A binder for this site on a YCII-related domain-containing protein from Nocardiaceae has to cover a largely polar surface. Acidic side chains lie close to an arginine, with exposed backbone and small nonpolar patches nearby. Water already solvates the polar groups well, so whatever displaces it must offer suitable partners in return.

Target sequence: MTVYAVQYRYSPELAGERQSARPQHNEWLQSLIARGTALCTGPFADGSGGLLIFESPSRLDLDEILAGDPFSVHNLIHETVIHEWKPLHGRVG

Starting minibinder, 70 residues: SSREDLIRFIRALIRLLESGRVGLSPEYRRRLIRILRRYLDRARGANDEQARRLARIVRNIVREGLRRAR

Computed backbone of the complex, before any changes:
Amino acid sequence: MTVYAVQYRYSPELAGERQSARPQHNEWLQSLIARGTALCTGPFADGSGGLLIFESPSRLDLDEILAGDPFSVHNLIHETVIHEWKPLHGRVG
Amino acid sequence: SSREDLIRFIRALIRLLESGRVGLSPEYRRRLIRILRRYLDRARGANDEQARRLARIVRNIVREGLRRAR
């Protein structure tokens, strides 16, 4: 299992569409949290994007999961940046 | 158009992966093709701006997958 830091970057012109899709996006996140796949997620305070901390067996498994995000399904994400991440100190959440 | 270019690109990628000549395991190939088919479906309903965003996502996924082709 590997931890991934996933950053979404948002274009401001789609904010209304994201707000409309947010209930479905949140439902998707809650299912992943219940399974232990999503460790911690949240939007940046300025609305410019979000940070999603996932645990996944591989990058391929992660890409399969992310393809199911309603924000991705509705093409509401400007860019996704993914890093393998080693959480060494502290806790999140 | 950006949409037609993206559709053509994804189809070419699927054909390449289906050829079996990329150095990926059969399971990895099948799963990657499955992801690409999801994005192909989205591309068919996309306008040009959406297609450009989808193309960036698809390129990143394929770059990672092909990096592992050894």

The binder meets the site with its second and third helices. All structures here are computational predictions, and the outcomes come from evaluating their interfaces, not from measurement. Each candidate edits the template, meaning the best design so far, and is compared with it.

## Candidate 1: Arg31Tyr and Arg42Tyr

The binder's Arg31 forms salt bridges with target Asp61 and Glu64, while its Arg42 hydrogen-bonds to target Ser72 and the Ala67 backbone. With tyrosine at both positions, predicted affinity decreases sharply. No reliable pose emerges. Losing positive charge beside the acidic patch is a plausible cause, though either edit could be responsible.

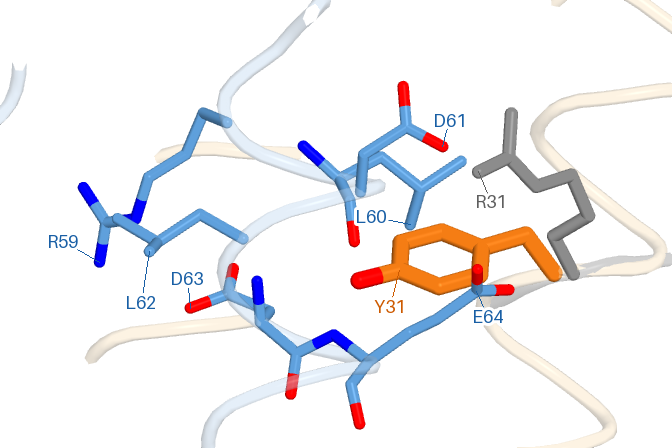
Arg31Tyr overlaid on the template's pose near target Leu60, Asp61 and Glu64, with the old side chain gray, the new one orange and target residues blue. Only one of the repeated predictions is pictured each time, with dashes for its possible hydrogen bonds; the description keeps to bonds found in a majority of the models.

## Candidate 2: Gln50Met and Leu54Ile

Binder residues Gln50 and Leu54 both rest against target Asn75. The candidate is predicted to bind worse, and its placement is uncertain. Methionine lacks glutamine's hydrogen-bonding amide, and isoleucine branches closer to the backbone than leucine, so either might fit this spot poorly.

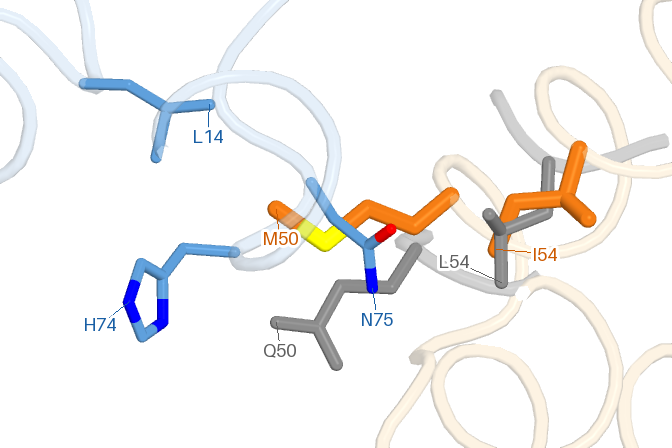
Gln50Met and Leu54Ile near target Leu14, His74 and Asn75.

## Candidate 3: Glu64Lys

The binder's own Glu64 lies against target Arg59. Reversing its charge brings a large decrease in predicted affinity. Without a dependable pose the reason is an inference, but lysine would put a positive charge beside the arginine.

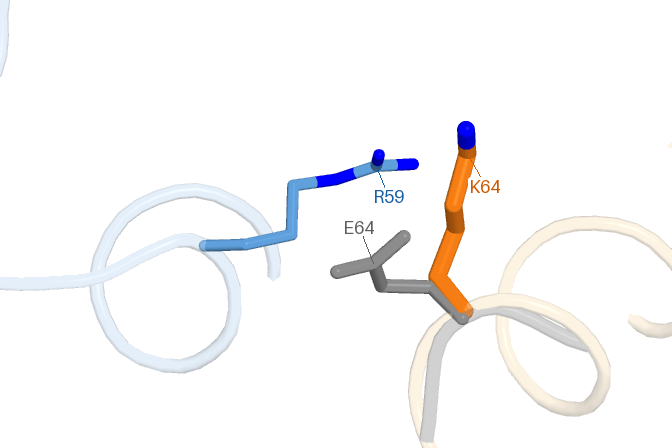
Glu64Lys overlaid on the template's pose beside target Arg59.

## Candidate 4: Arg53Lys and Leu54Ile

The binder's Arg53 hydrogen-bonds to the backbone of target Asn75 and leans on His78, while binder Leu54 touches Asn75. Predicted affinity decreases, and the model cannot place the binder with confidence. Leu54Ile, shared with candidate 2, is a suspect, but it is never tested alone.

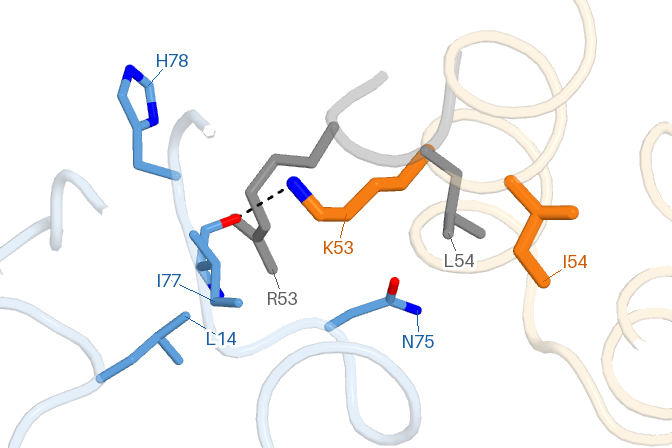
Arg53Lys and Leu54Ile near target Asn75, Ile77 and His78.

## Candidate 5: Tyr28Leu

The binder's Tyr28 covers target Leu60. With leucine in its place, the design is predicted to bind worse. The pose is unresolved, though a broad ring may cover this nonpolar side chain better than a shorter, branched group does.

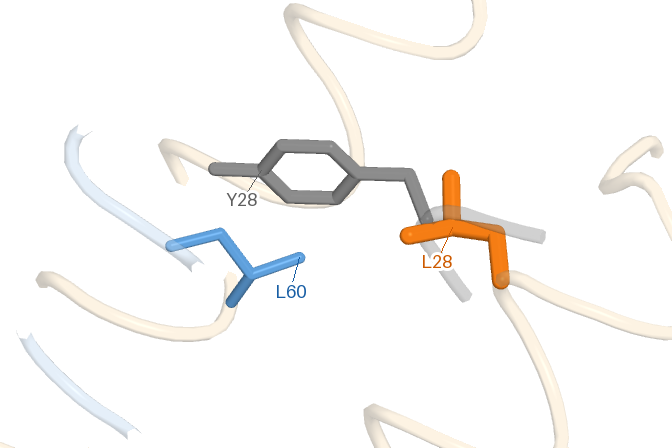
Tyr28Leu beside target Leu60.

## Candidate 6: Arg42Lys and Asn60Met

Besides its hydrogen bonds, binder Arg42 contacts target Val73, while binder Asn60 only grazes target Arg59 and Thr80. Together the edits decrease predicted affinity and leave no trustworthy pose. Lysine may miss arginine's hydrogen bonds, or methionine may suit its polar surroundings poorly.

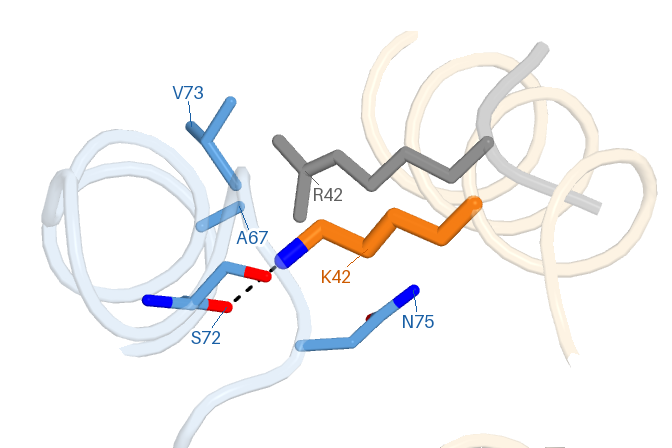
Arg42Lys near target Ala67, Ser72, Val73 and Asn75.

## Candidate 7: Ile57Arg

The binder's Ile57 makes no consistent contact with the target. This candidate is predicted to bind far better and becomes the template.

Arg57 forms a salt bridge with target Asp63 and lies against Thr80. Elsewhere, binder Asn60 gains a hydrogen bond to target Arg59, and binder Glu49 is no longer close to the like-charged target Glu13. Arginine's reach to an acidic partner probably explains much of the gain, even though it brings a positive charge near target Arg59.

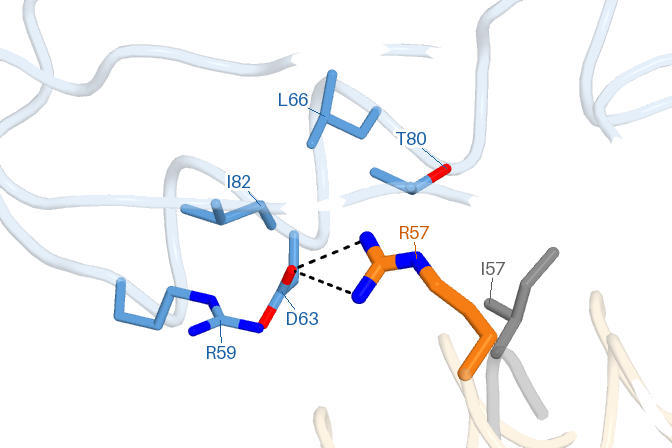
Ile57Arg among target Arg59, Asp63, Leu66, Thr80 and Ile82.

## Candidate 8: Arg38Trp and Arg42Ile

In the new template, binder Arg38 and Arg42 both hydrogen-bond to the backbone of target Ala67, and Arg42 also reaches Ser72, Val73 and Asn75. Predicted affinity decreases steeply. No convincing pose is found, perhaps because bulky, largely nonpolar groups would cover backbone oxygens without satisfying them.

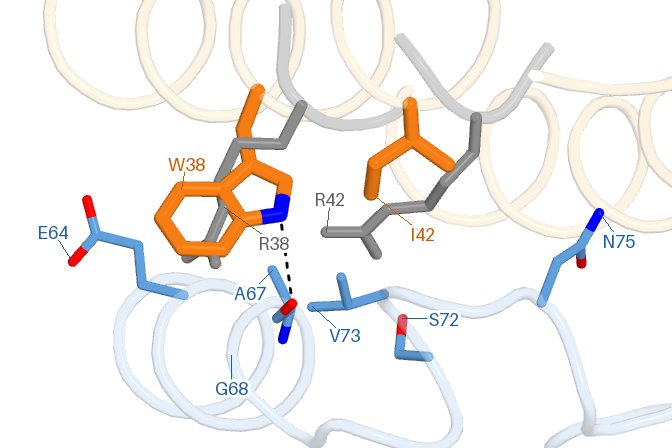
Arg38Trp and Arg42Ile near target Glu64, Ala67, Ser72 and Val73.

## Candidate 9: Arg42Gln and Arg68Gln

The binder's Arg42 spans the target from Ala67 to Asn75, and its Arg68 forms a salt bridge with target Glu84. The double glutamine variant is predicted to bind much worse, with no settled pose. It removes positive charge facing an acidic target, and the two contributions cannot be separated.

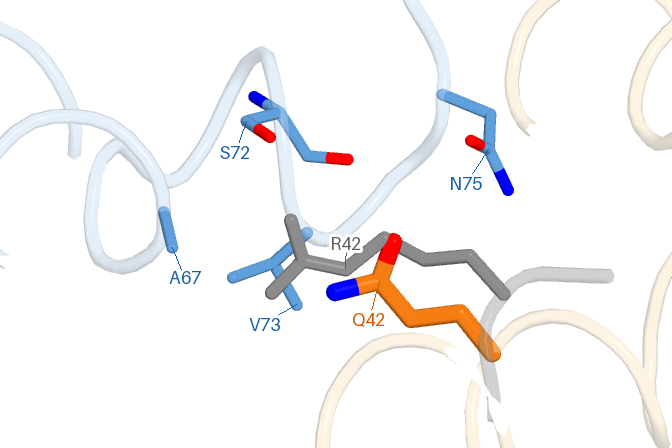
Arg42Gln near target Ala67, Ser72, Val73 and Asn75.

## Candidate 10: Arg42Asn and Asn60Asp

Binder Arg42 has the same contacts as before, and binder Asn60 hydrogen-bonds to target Arg59. Predicted affinity increases greatly, and both edits pass into the template.

Asn42 hydrogen-bonds to the backbone of target Ser72 and keeps the contact with Val73 and the backbone hydrogen bond to Asn75. Asp60 forms a salt bridge with target Arg59, plausibly easing the repulsion from binder Arg57. Binder Glu49 again lies near target Glu13. Neither edit can take sole credit, but position 42 evidently need not be positive.

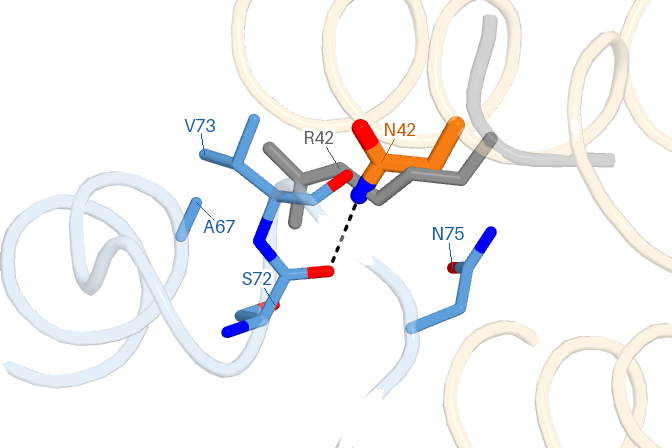
Arg42Asn near target Ala67, Ser72, Val73 and Asn75.

## Candidate 11: Leu32Thr and Arg38Glu

Binder Leu32 just brushes target Leu60, and binder Arg38 now rests on target Ala67. The result is predicted to bind far worse and cannot be reliably positioned. Glutamate may be repelled by the target's acidic helix, while threonine may weaken the binder's own helix.

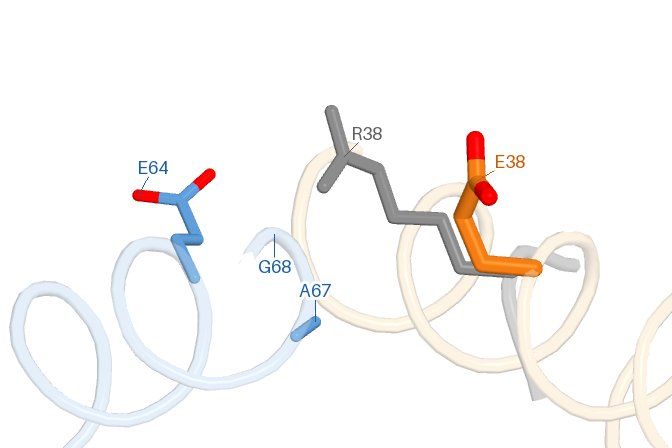
Arg38Glu overlaid on the template's pose near target Glu64, Ala67 and Gly68.

## Candidate 12: Tyr28Met and Gln50Asn

The binder's Tyr28 covers target Leu60, and its Gln50 now hydrogen-bonds to the backbone of target Asn75. A large decrease in predicted affinity follows. Both replacements scarcely reach their partners, the hydrogen bond disappears, and binder Arg31 stops packing against target Glu64. The interface appears to loosen at both ends.

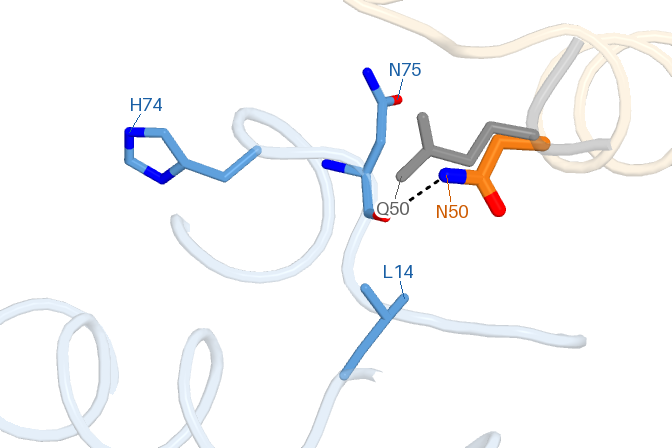
Gln50Asn near target Leu14, His74 and Asn75.

## Candidate 13: Ile61Asn

Binder Ile61 sat against target Asp63 in the starting design and still does in the template. With asparagine there, the design is predicted to bind much worse, and no clear pose results. Isoleucine may provide nonpolar packing that supports the binder's helices or shelters the salt bridge from its Arg57.

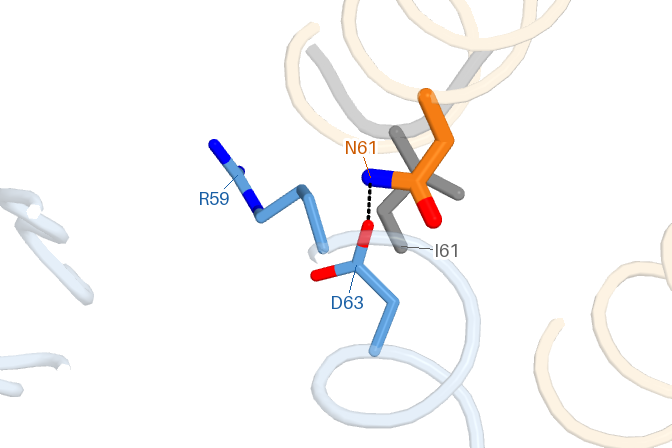
Ile61Asn near target Arg59 and Asp63.

## Candidate 14: Gly45Arg and Arg53Tyr

Binder Gly45 hardly meets target Asn75, while binder Arg53 touches and hydrogen-bonds to target His78. This pair is predicted to bind better and is carried forward.

Arg45 adds a hydrogen bond to the backbone of target Val73, Tyr53 keeps both kinds of contact with His78, and binder Arg56 gains a hydrogen bond to the His78 backbone. The added backbone bonds may explain the increase, as may replacing a flexible glycine in a helix.

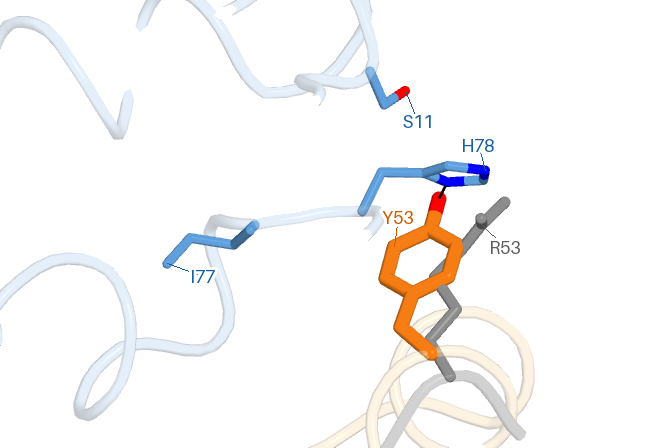
Arg53Tyr near target Ser11, Ile77 and His78.

## Candidate 15: Tyr39Phe

The binder's Tyr39 lies on target Ala67. Removing its hydroxyl leaves predicted affinity essentially unchanged, so the template stays. Phenylalanine makes the same contact, suggesting that the ring does the work.

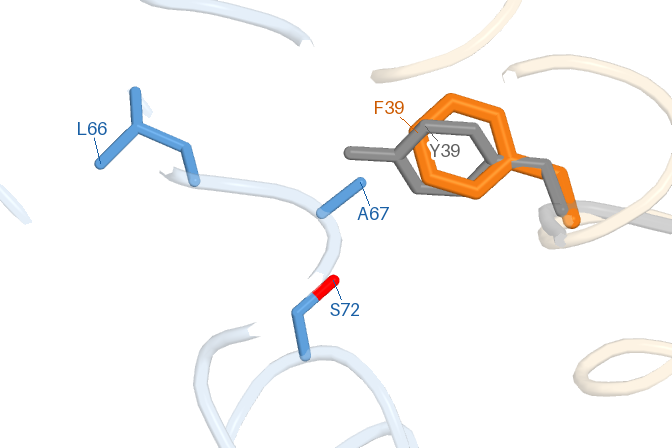
Tyr39Phe near target Leu66, Ala67 and Ser72.

## Candidate 16: Tyr28Phe and Tyr53Ala

Binder Tyr28 covers target Leu60, and binder Tyr53 hydrogen-bonds to target His78. The candidate is predicted to bind about as well as the template, which is kept. Phe28 still covers Leu60, and Ala53 touches His78 without the hydrogen bond. Unless the edits offset each other, neither the hydroxyl at 28 nor the ring at 53 matters much.

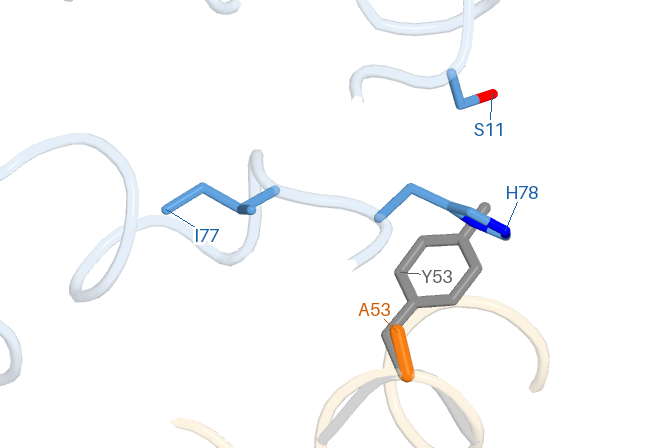
Tyr53Ala near target Ser11, Ile77 and His78.

## Candidate 17: Ala46Gln and Tyr53His

Ala46, in a binder loop, lightly touches target Asn75, and binder Tyr53 engages target His78. Predicted affinity decreases substantially. Yet Gln46 gains packing and a hydrogen bond with Asn75, and His53 preserves the His78 interactions. The contacts do not explain this loss.

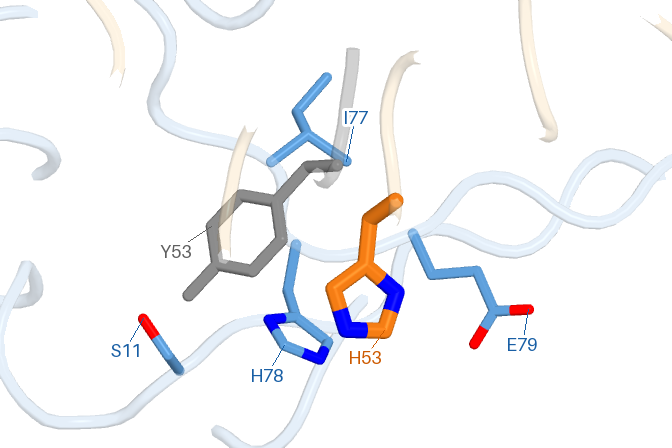
Tyr53His near target Ser11, Ile77, His78 and Glu79.

## What the predictions favor

The best design is candidate 14, carrying Arg42Asn, Gly45Arg, Arg53Tyr, Ile57Arg and Asn60Asp. It has a confidently modelled interface and is predicted to bind far better than the start.

Final sequence: SSREDLIRFIRALIRLLESGRVGLSPEYRRRLIRILRRYLDNARRANDEQARYLARRVRDIVREGLRRAR

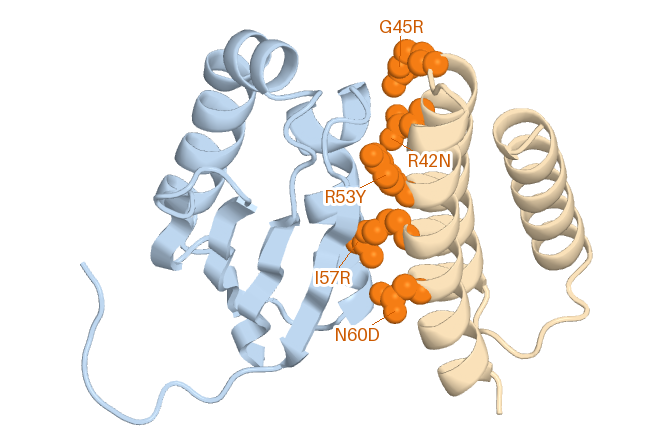
The final complex, with the target pale blue, the binder pale orange and the side chains that differ from the start as orange spheres.

Above all, the predictions favor charges matched locally. Binder arginines at 31, 34 and 57 meet target Asp61, Glu64 and Asp63, while acidic residues at binder 60 and 64 face target Arg59. Arg57 has the clearest support, since it was introduced alone.

For packing, they favor an aromatic ring at binder 28 over target Leu60, another at binder 39 over target Ala67, and isoleucine at binder 61. The tyrosine hydroxyls at 28 and 39 seem dispensable.

Along the target backbone from Ser72 to His78, they favor hydrogen-bond donors of suitable length: the binder's Asn42, Arg45, Gln50 and Arg56. Evidence for these comes from paired edits or modelled contacts, so it is less firm. Binder position 53 seems able to do without a large side chain.

The predictions argue against lysine at binder 64, asparagine at 61 and a nonaromatic residue at 28. More tentatively, they disfavor replacing binder Arg31, Arg38, Gln50 or Leu54, and they caution against assuming that an extra hydrogen bond makes a better design.